A minibinder for a sesame pentatricopeptide repeat protein

The binder covers a largely helical patch of the target, where leucine, methionine and alanine side chains lie beside polar ones. The target is a chloroplastic pentatricopeptide repeat-containing protein from Sesamum radiatum, possibly just one domain of it. All structures and binding effects here come from computation, and none is an experimental finding.

Target sequence: MISAYSKYGSVESAKELYDQMAEKDLLLYNAMIACFAQNNRAKEALQLFDEMLKPNANVQPDKMTLASAISACSQLGDSKYGTWIETYMRELGIGMDDHLATSFIDLYAKCGNIDKAHELFKSLQKGI

Starting binder, 71 residues: SNSKEIEKYIAKKLLKKFKKLRKKGEDSNEGLEKVLKEVRKEAKKEFGDIPDVDSIFIIAAVIAIALFYLN

Computed backbone of the complex, before any changes:
Amino acid sequence: MISAYSKYGSVESAKELYDQMAEKDLLLYNAMIACFAQNNRAKEALQLFDEMLKPNANVQPDKMTLASAISACSQLGDSKYGTWIETYMRELGIGMDDHLATSFIDLYAKCGNIDKAHELFKSLQKGI
Amino acid sequence: SNSKEIEKYIAKKLLKKFKKLRKKGEDSNEGLEKVLKEVRKEAKKEFGDIPDVDSIFIIAAVIAIALFYLN
């Protein structure tokens, strides 16, 4: 408990500096989303991803954004939002590289969607 | 503790390299991302026996980026 609060203190310091920025660009969004996702704050990572998707944010997600968001979905077991993110990625024309595909495979397998995980794994072997 | 000292070290290293890019006029997002990747590799090599090094790195990265943009 106490050491978890100390770790939250470091992430909270990063978040406080982040919040002071009047404008957030793609690099800063990606860094903060990844920070939440890698520090057991998956819900906050997805909340920030949602904010990034609003039109007034004036940024478009990239592969790094999606990798962090899918990692957060995997931590929460949220295959429905993960599936939405996959569809969104394809609509944007963002290509699925091996890293992203591995992240989706992990999500779908953890959520019990073994058929979709296997289907995606076969696509990797054939060179999507 | 030890993780906070490593965090400060990485953030200082990132800021120094970011400022170097600014002097060259190469401080685009692509340029900053290349520095982030470089320093991440160096940190994993130097502190690779620490299981939380990626978590420490990304916190340092947010701090360094925010401080760089504020200045």
């Amino acid at each position: 408990m106490i050491s978890a609060y100390s770790k939250y203190g470091s992430v909270e310091s990063a978040k406080e500096l982040y919040d002071q920025m009047a404008e957030k660009d793609l690099l800063l969004y990606n860094a903060m989303i990844a920070c939440f996702a890698q520090n057991n704050r998956a819900k906050e990572a997805l909340q920030l991803f949602d904010e990034m998707l609003k039109p007034n944010a004036n940024v478009q997600p990239d592969k790094m954004t999606l990798a962090s968001a899918i990692s957060a979905c995997s931590q929460l077991g949220d295959s429905k939002y993960g599936t939405w993110i996959e569809t969104y990625m394809r609509e944007l024309g963002i290509g699925m590289d091996d890293h992203l595909a591995t992240s989706f495979i992990d999500l779908y397998a953890k959520c019990g969607n073994i058929d979709k995980a296997h289907e995606l794994f076969k696509s990797l072997q054939k060179g999507i | 503790s030890n993780s906070k000292e490593i965090e400060k070290y990485i953030a200082k290293k990132l800021l120094k390299k970011f400022k170097k890019l600014r002097k060259k006029g190469e401080d685009s997002n692509e340029g900053l991302e290349k520095v982030l990747k470089e320093v991440r590799k160096e940190a994993k090599k130097e502190f690779g026996d620490i299981p939380d090094v990626d978590s420490i790195f990304i916190i340092a990265a947010v701090i360094a980026i925010a401080l760089f943009y504020l200045n």

The binder lays its third helix across the patch, with its first and second helices alongside. Every substitution is in the binder, and each mutant is made from and compared with the template, meaning the best design so far.

Q: What happens with p.Lys4Gln and p.Val62Tyr together?

A: Predicted affinity decreases sharply, and no reliable binding arrangement emerges. In the template, Lys4 only grazes target Ser10, while Val62 nestles against target Ala14, Ala31 and Met32. A tyrosine ring may be too bulky there, though the two substitutions cannot be judged separately.

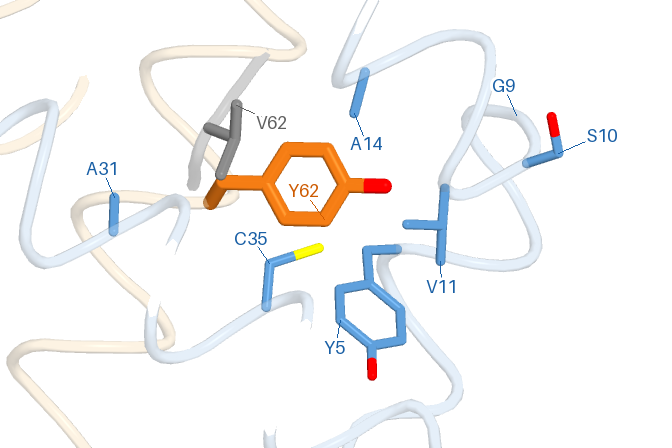
The site of p.Val62Tyr near target Val11, Ala14, Ala31 and Cys35, with the old side chain gray, the new one orange and target residues blue. These views use one predicted model apiece and draw its polar contacts as dashes; the text goes by what most predictions agree on, which may be fewer bonds.

Q: How does p.Glu7Lys, in the first helix, fare?

A: It is a much poorer predicted binder, with no dependable placement on the target. Glu7 only brushes target Ser10 in this template, so its contacts do not explain the loss. Reversing the charge may disturb the binder itself or its approach to the target.

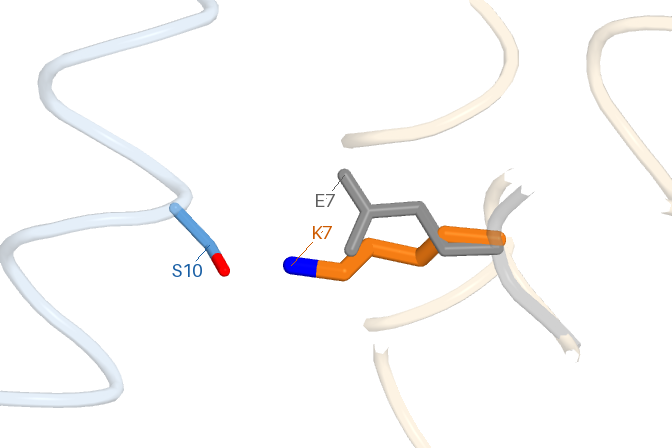
The p.Glu7Lys mutant laid onto the template's pose, beside target Ser10.

Q: What about p.Ile65Thr with p.Tyr69Phe?

A: Predicted affinity decreases greatly, and the mutant's position becomes uncertain. The template's Ile65 rests on target Leu27 and Leu28, while Tyr69 lies against target Met21 and hydrogen-bonds to target Asp25. Threonine offers less nonpolar surface and phenylalanine lacks the bonding hydroxyl, so either could be responsible.

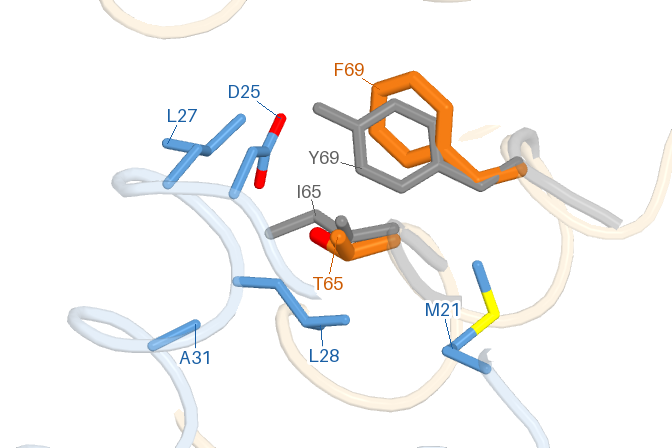
The p.Ile65Thr and p.Tyr69Phe mutant laid onto the template's pose, near target Met21, Asp25, Leu27 and Leu28.

Q: What comes of pairing p.Ser3Pro with p.Ser55Gly?

A: This mutant is a better predicted binder and becomes the template. Ser3 has no lasting target contact, whereas proline leans on target Tyr5. In the third helix, Ser55 hydrogen-bonds to the backbone of target Gln38; glycine gives that up and only skims target Gln38 and Asn39. Binder Val62 also gains contact with target Cys35. The proline contact or a closer seating of the helix could account for the gain.

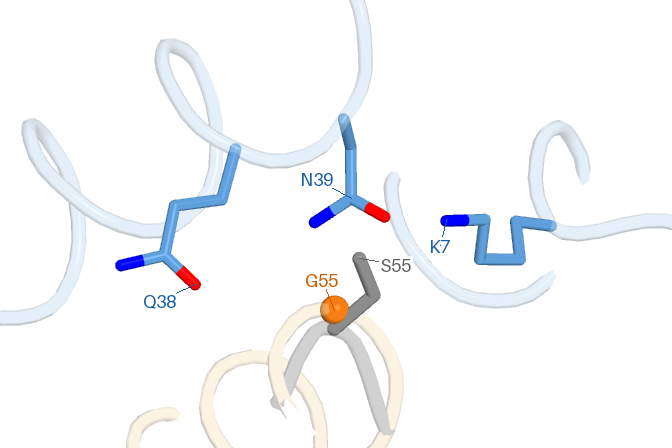
The p.Ser55Gly site with target Lys7, Gln38 and Asn39.

Q: What is the effect of p.Lys4Ala?

A: Predicted affinity increases greatly, and the alanine is carried forward. Lys4 grazes target Ser10 and Ala4 grazes target Tyr5, which hardly explains so large a change. Perhaps removing a long, charged side chain lets the first helix settle more comfortably at the edge of the patch.

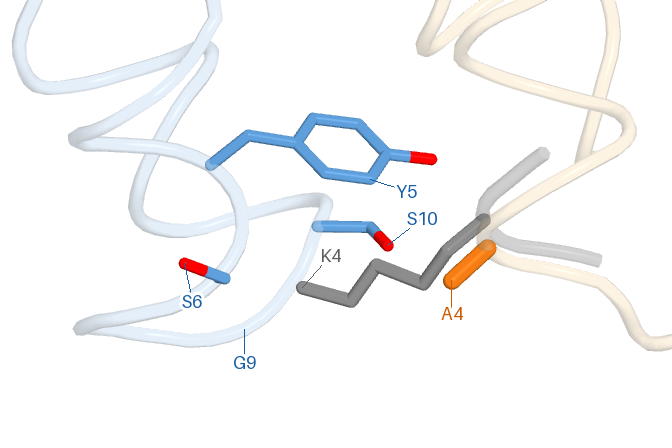
The p.Lys4Ala site beside target Tyr5, Ser6, Gly9 and Ser10.

Q: How does p.Leu70Met, near the binder's C-terminus, compare?

A: It makes a far poorer predicted binder. Leu70 sits against target Met21, and methionine extends that contact to target Leu17 and Gln20. Elsewhere, however, binder Asn29 loses its hydrogen bond to target Asp25. The longer, more flexible side chain may shift this end of the interface, at a cost its wider reach does not repay.

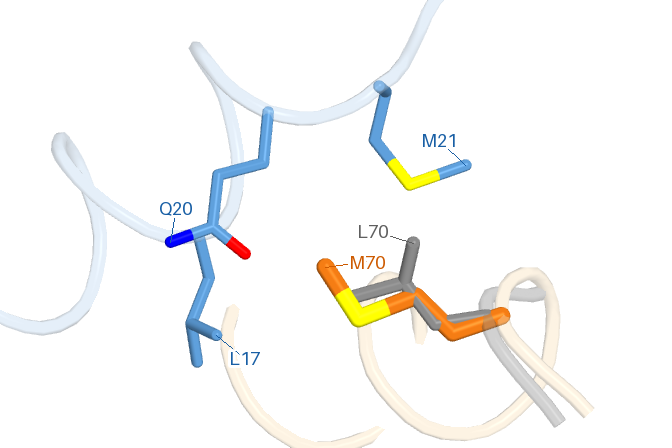
The p.Leu70Met site with target Leu17, Gln20 and Met21.

Q: What do p.Ile63Gly and p.Leu67Lys do?

A: They bring a large decrease in predicted affinity. Ile63 covers target Ala14 and Leu17, and Leu67 also presses on that leucine; both replacements scarcely reach it. The likely cost is lost hydrophobic cover, and glycine may weaken the helix as well.

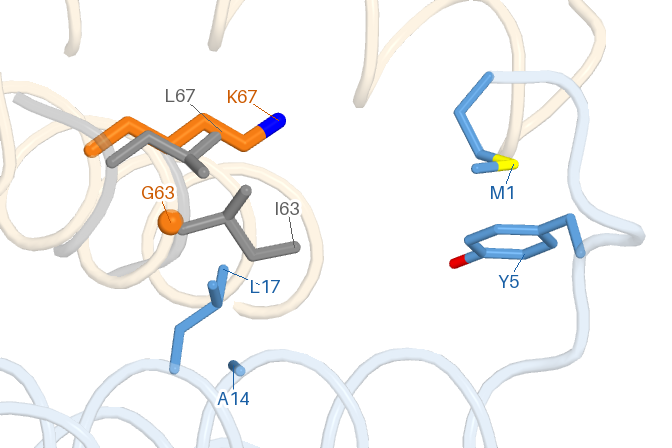
The p.Ile63Gly and p.Leu67Lys sites near target Ala14 and Leu17.

Q: What follows from p.Glu7Ile plus p.Ile58Gln?

A: The result is a much poorer predicted binder that docks differently. In the current template, Glu7 hydrogen-bonds to target Tyr5 and Ser10, and Ile58 lies against target Ala34, Cys35 and Gln38. In the mutant, Ile7 meets target Met21, while Gln58 bonds to the backbone of target Tyr5 and Ser10 and lies along the stretch up to target Ala14. Swapping polar and nonpolar character at both sites seems to undo the original fit.

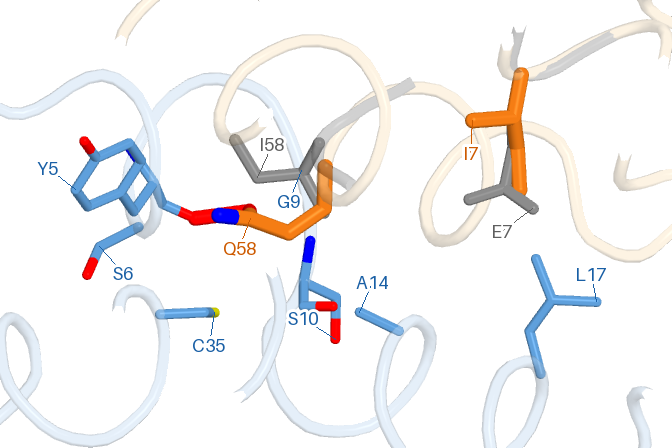
The p.Glu7Ile and p.Ile58Gln sites with the old binder laid onto the new pose, near target Tyr5, Ser10, Ala14 and Cys35.

Q: And p.Ile59Thr by itself?

A: Predicted affinity decreases steeply. Ile59 fits among target Ser10, Val11, Cys35 and Asn39. Threonine hydrogen-bonds to that asparagine but loses the valine, and the backbone of binder Gly55 loses its own bond to target Asn39. The new polar contact appears to be a poor exchange for isoleucine's fit.

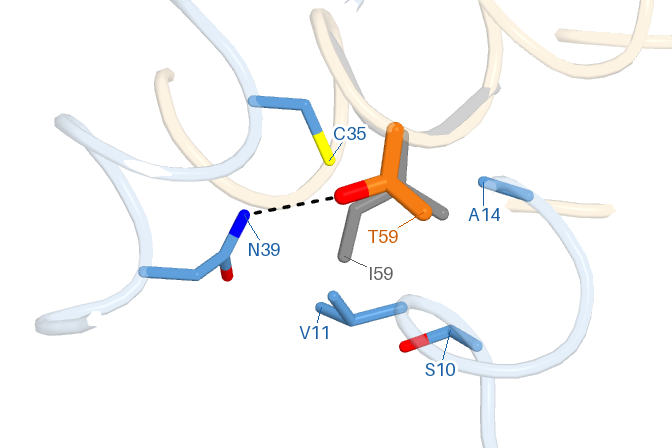
The p.Ile59Thr site among target Ser10, Val11, Cys35 and Asn39.

Q: How do p.Glu7Asn and p.Leu67Val perform together?

A: The mutant is a far poorer predicted binder. Asparagine drops glutamate's hydrogen bonds to target Tyr5 and Ser10 and merely brushes target Gly9. Valine no longer holds leucine's contact with target Leu17. Both replacements are shorter and probably lack the reach, but their shares of the loss are unknown.

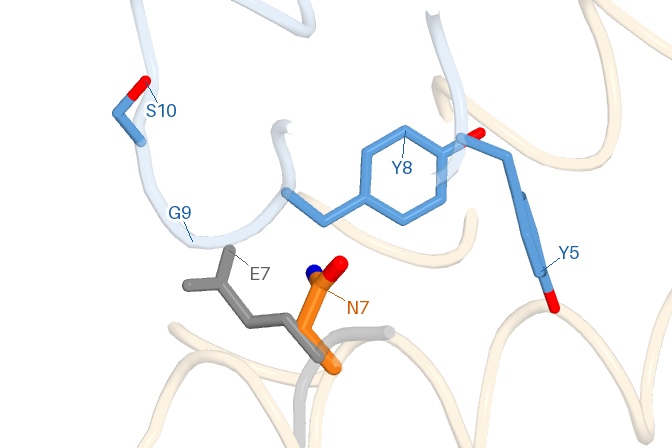
The p.Glu7Asn site near target Tyr5, Gly9 and Ser10.

Q: What does p.Leu15Phe, in the first helix, change?

A: Predicted affinity decreases by a wide margin. Neither side chain keeps a steady contact with the target, yet binder Asn29 loses its hydrogen bond to target Asp25. The effect is presumably indirect, with the larger ring altering how the binder's helices fit together.

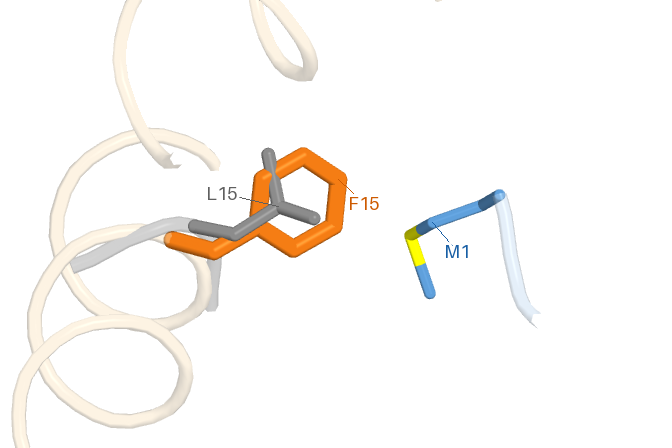
The p.Leu15Phe site with target Met1.

Q: What is the result of p.Lys8Phe with p.Val62Leu?

A: It is a much poorer predicted binder, and no convincing complex forms. Lys8 has no persistent target contact, whereas Val62 is enclosed by target Ala14, Ala31, Met32 and Cys35. Leucine may crowd this recess, as tyrosine may have, although a contribution from the phenylalanine cannot be excluded.

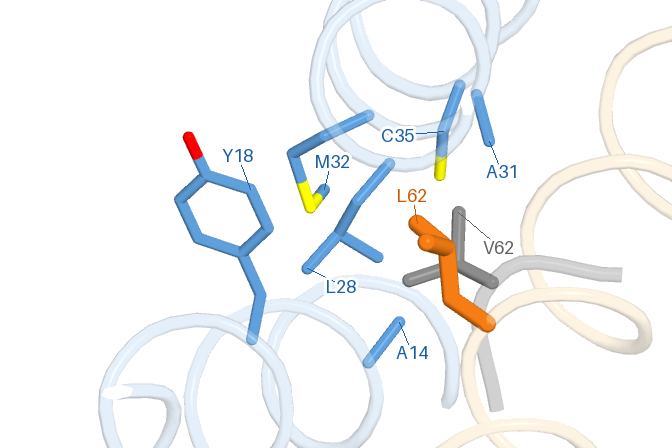
The p.Val62Leu site, with the mutant laid onto the template's pose, among target Ala14, Ala31, Met32 and Cys35.

Q: Where does p.Tyr69Arg lead?

A: Predicted affinity increases, making this mutant the new template. Tyr69 touches target Met21 and Leu28 and hydrogen-bonds to target Asp25. Arginine keeps the methionine contact and forms a salt bridge with the aspartate. Pairing opposite charges seems to outweigh the loss of contact with target Leu28, both here and at binder Ile65.

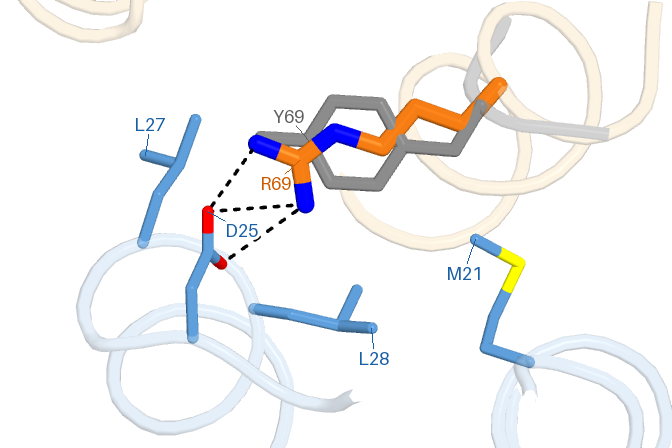
The p.Tyr69Arg site with target Met21, Asp25, Leu27 and Leu28.

Q: How about p.Ala66Leu combined with p.Leu67Val?

A: The pair gives a poorer predicted binder. Ala66 touches only target Leu17, while leucine also reaches target Ala14, Tyr18, Met21 and Leu28. Meanwhile, Val67 slips almost clear of target Leu17, and binder Ile59 loses target Cys35. The added bulk may lever the helix away, or the shortening at 67 may be the greater cost.

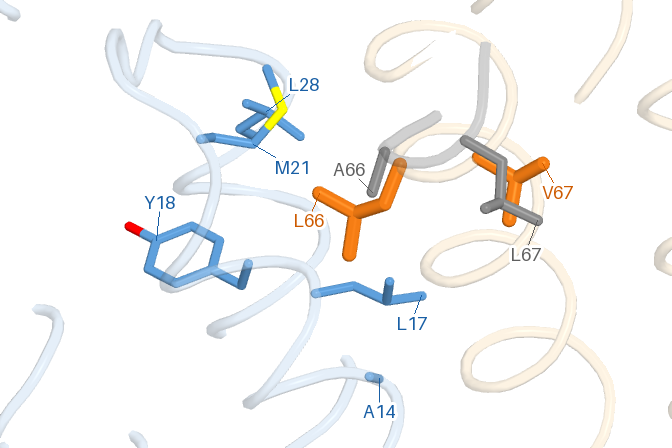
The p.Ala66Leu and p.Leu67Val sites near target Leu17, Tyr18, Met21 and Leu28.

Q: What happens when p.Ile59Val accompanies p.Val62Leu?

A: There is a large decrease in predicted affinity. Val59 retains target Ser10 but loses isoleucine's contacts with target Val11, Cys35 and Asn39. Leu62 keeps valine's neighbours and adds target Tyr18. Extra bulk at one site apparently fails to compensate for a gap a turn away, and may help open it.

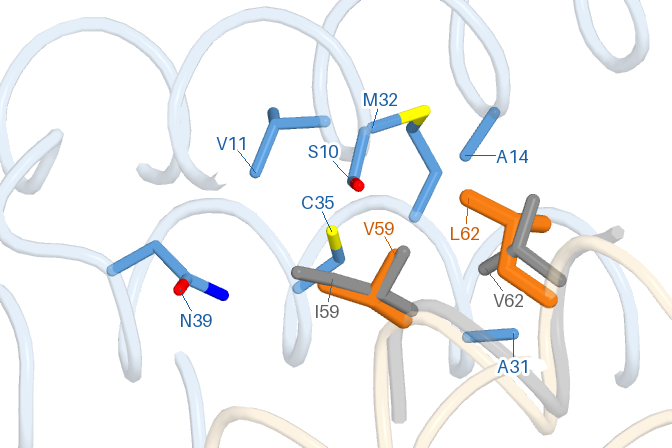
The p.Ile59Val and p.Val62Leu sites among target Ser10, Val11, Ala14, Met32, Cys35 and Asn39.

Q: What do p.Ala66Gly and p.Arg69Tyr produce?

A: They produce a far poorer predicted binder, whose placement is unreliable. Glycine removes the methyl group that meets target Leu17, and tyrosine cannot make arginine's salt bridge to target Asp25. Since earlier templates dock with Tyr69, the glycine is the likelier cause of the uncertain placement, perhaps by loosening the helix.

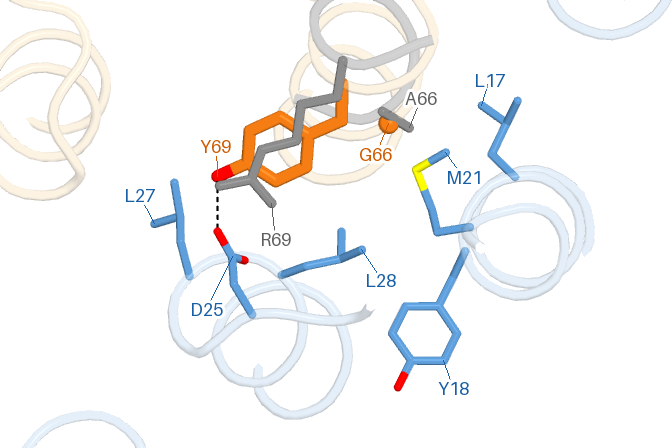
The p.Ala66Gly and p.Arg69Tyr sites near target Leu17, Met21 and Asp25.

Q: How does p.Asn29Ser with p.Ile59Leu turn out?

A: Predicted affinity decreases greatly. In the second helix, serine preserves asparagine's hydrogen bond to target Asp25 but not its contact with target Leu27, which binder Glu33 also loses. Leu59 keeps target Ser10, Val11 and Cys35 but leaves target Asn39, and the backbone bond from binder Gly55 to that residue disappears. Leucine matches isoleucine in size, so branching may matter, though the serine could share the blame.

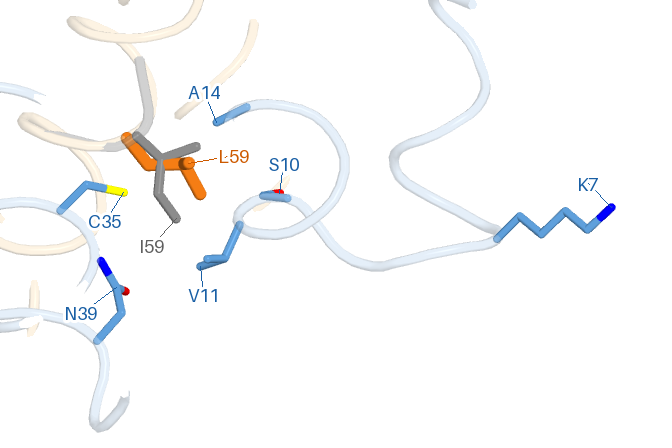
The p.Ile59Leu site with target Ser10, Val11, Cys35 and Asn39.

Q: Which design is best overall?

A: It is the template carrying p.Ser3Pro, p.Lys4Ala, p.Ser55Gly and p.Tyr69Arg. It is a far better predicted binder than the starting design, and its interface is modelled with confidence.

Final binder: SNPAEIEKYIAKKLLKKFKKLRKKGEDSNEGLEKVLKEVRKEAKKEFGDIPDVDGIFIIAAVIAIALFRLN

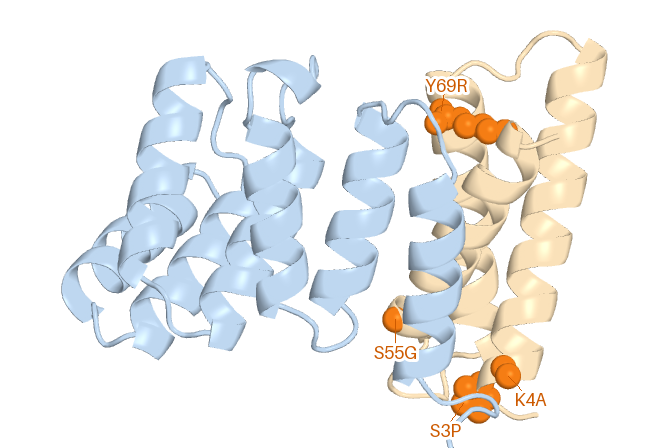
The whole final complex, with the target pale blue, the binder pale orange and side chains that differ from the start as orange spheres.

Q: What does this target want from a binder?

A: The predictions favor a closely fitted nonpolar face on the binder's third helix. Ile58 lies against target Ala34, Cys35 and Gln38, Ile59 fits between target Val11 and Asn39, and compact Val62 occupies the recess by target Ala14 and Ala31. Ile63, Ala66 and Leu67 cover target Leu17, Ile65 meets target Leu27, and Leu70 meets target Met21. Of these, only positions 59 and 70 are tested singly, so the other preferences are less certain.

At the rim, they favor binder Arg69 and Asn29 facing target Asp25, Glu7 reaching target Ser10, and a small Ala4 beside target Tyr5. Pro3 and Gly55 are favored as a pair, with the glycine's backbone bonding to target Asn39. Binder Asp52 adds an untested salt bridge to target Lys7.

The predictions argue against reversing the charge at binder position 7, enlarging Leu15, or replacing Ile59 or Leu70 even with similar residues. Combinations that add bulk at 62 or 66, shorten Leu67, or put glycine or polar groups into the nonpolar face also fare poorly. A side chain that touches more of the target is best avoided when it costs its neighbours their fit.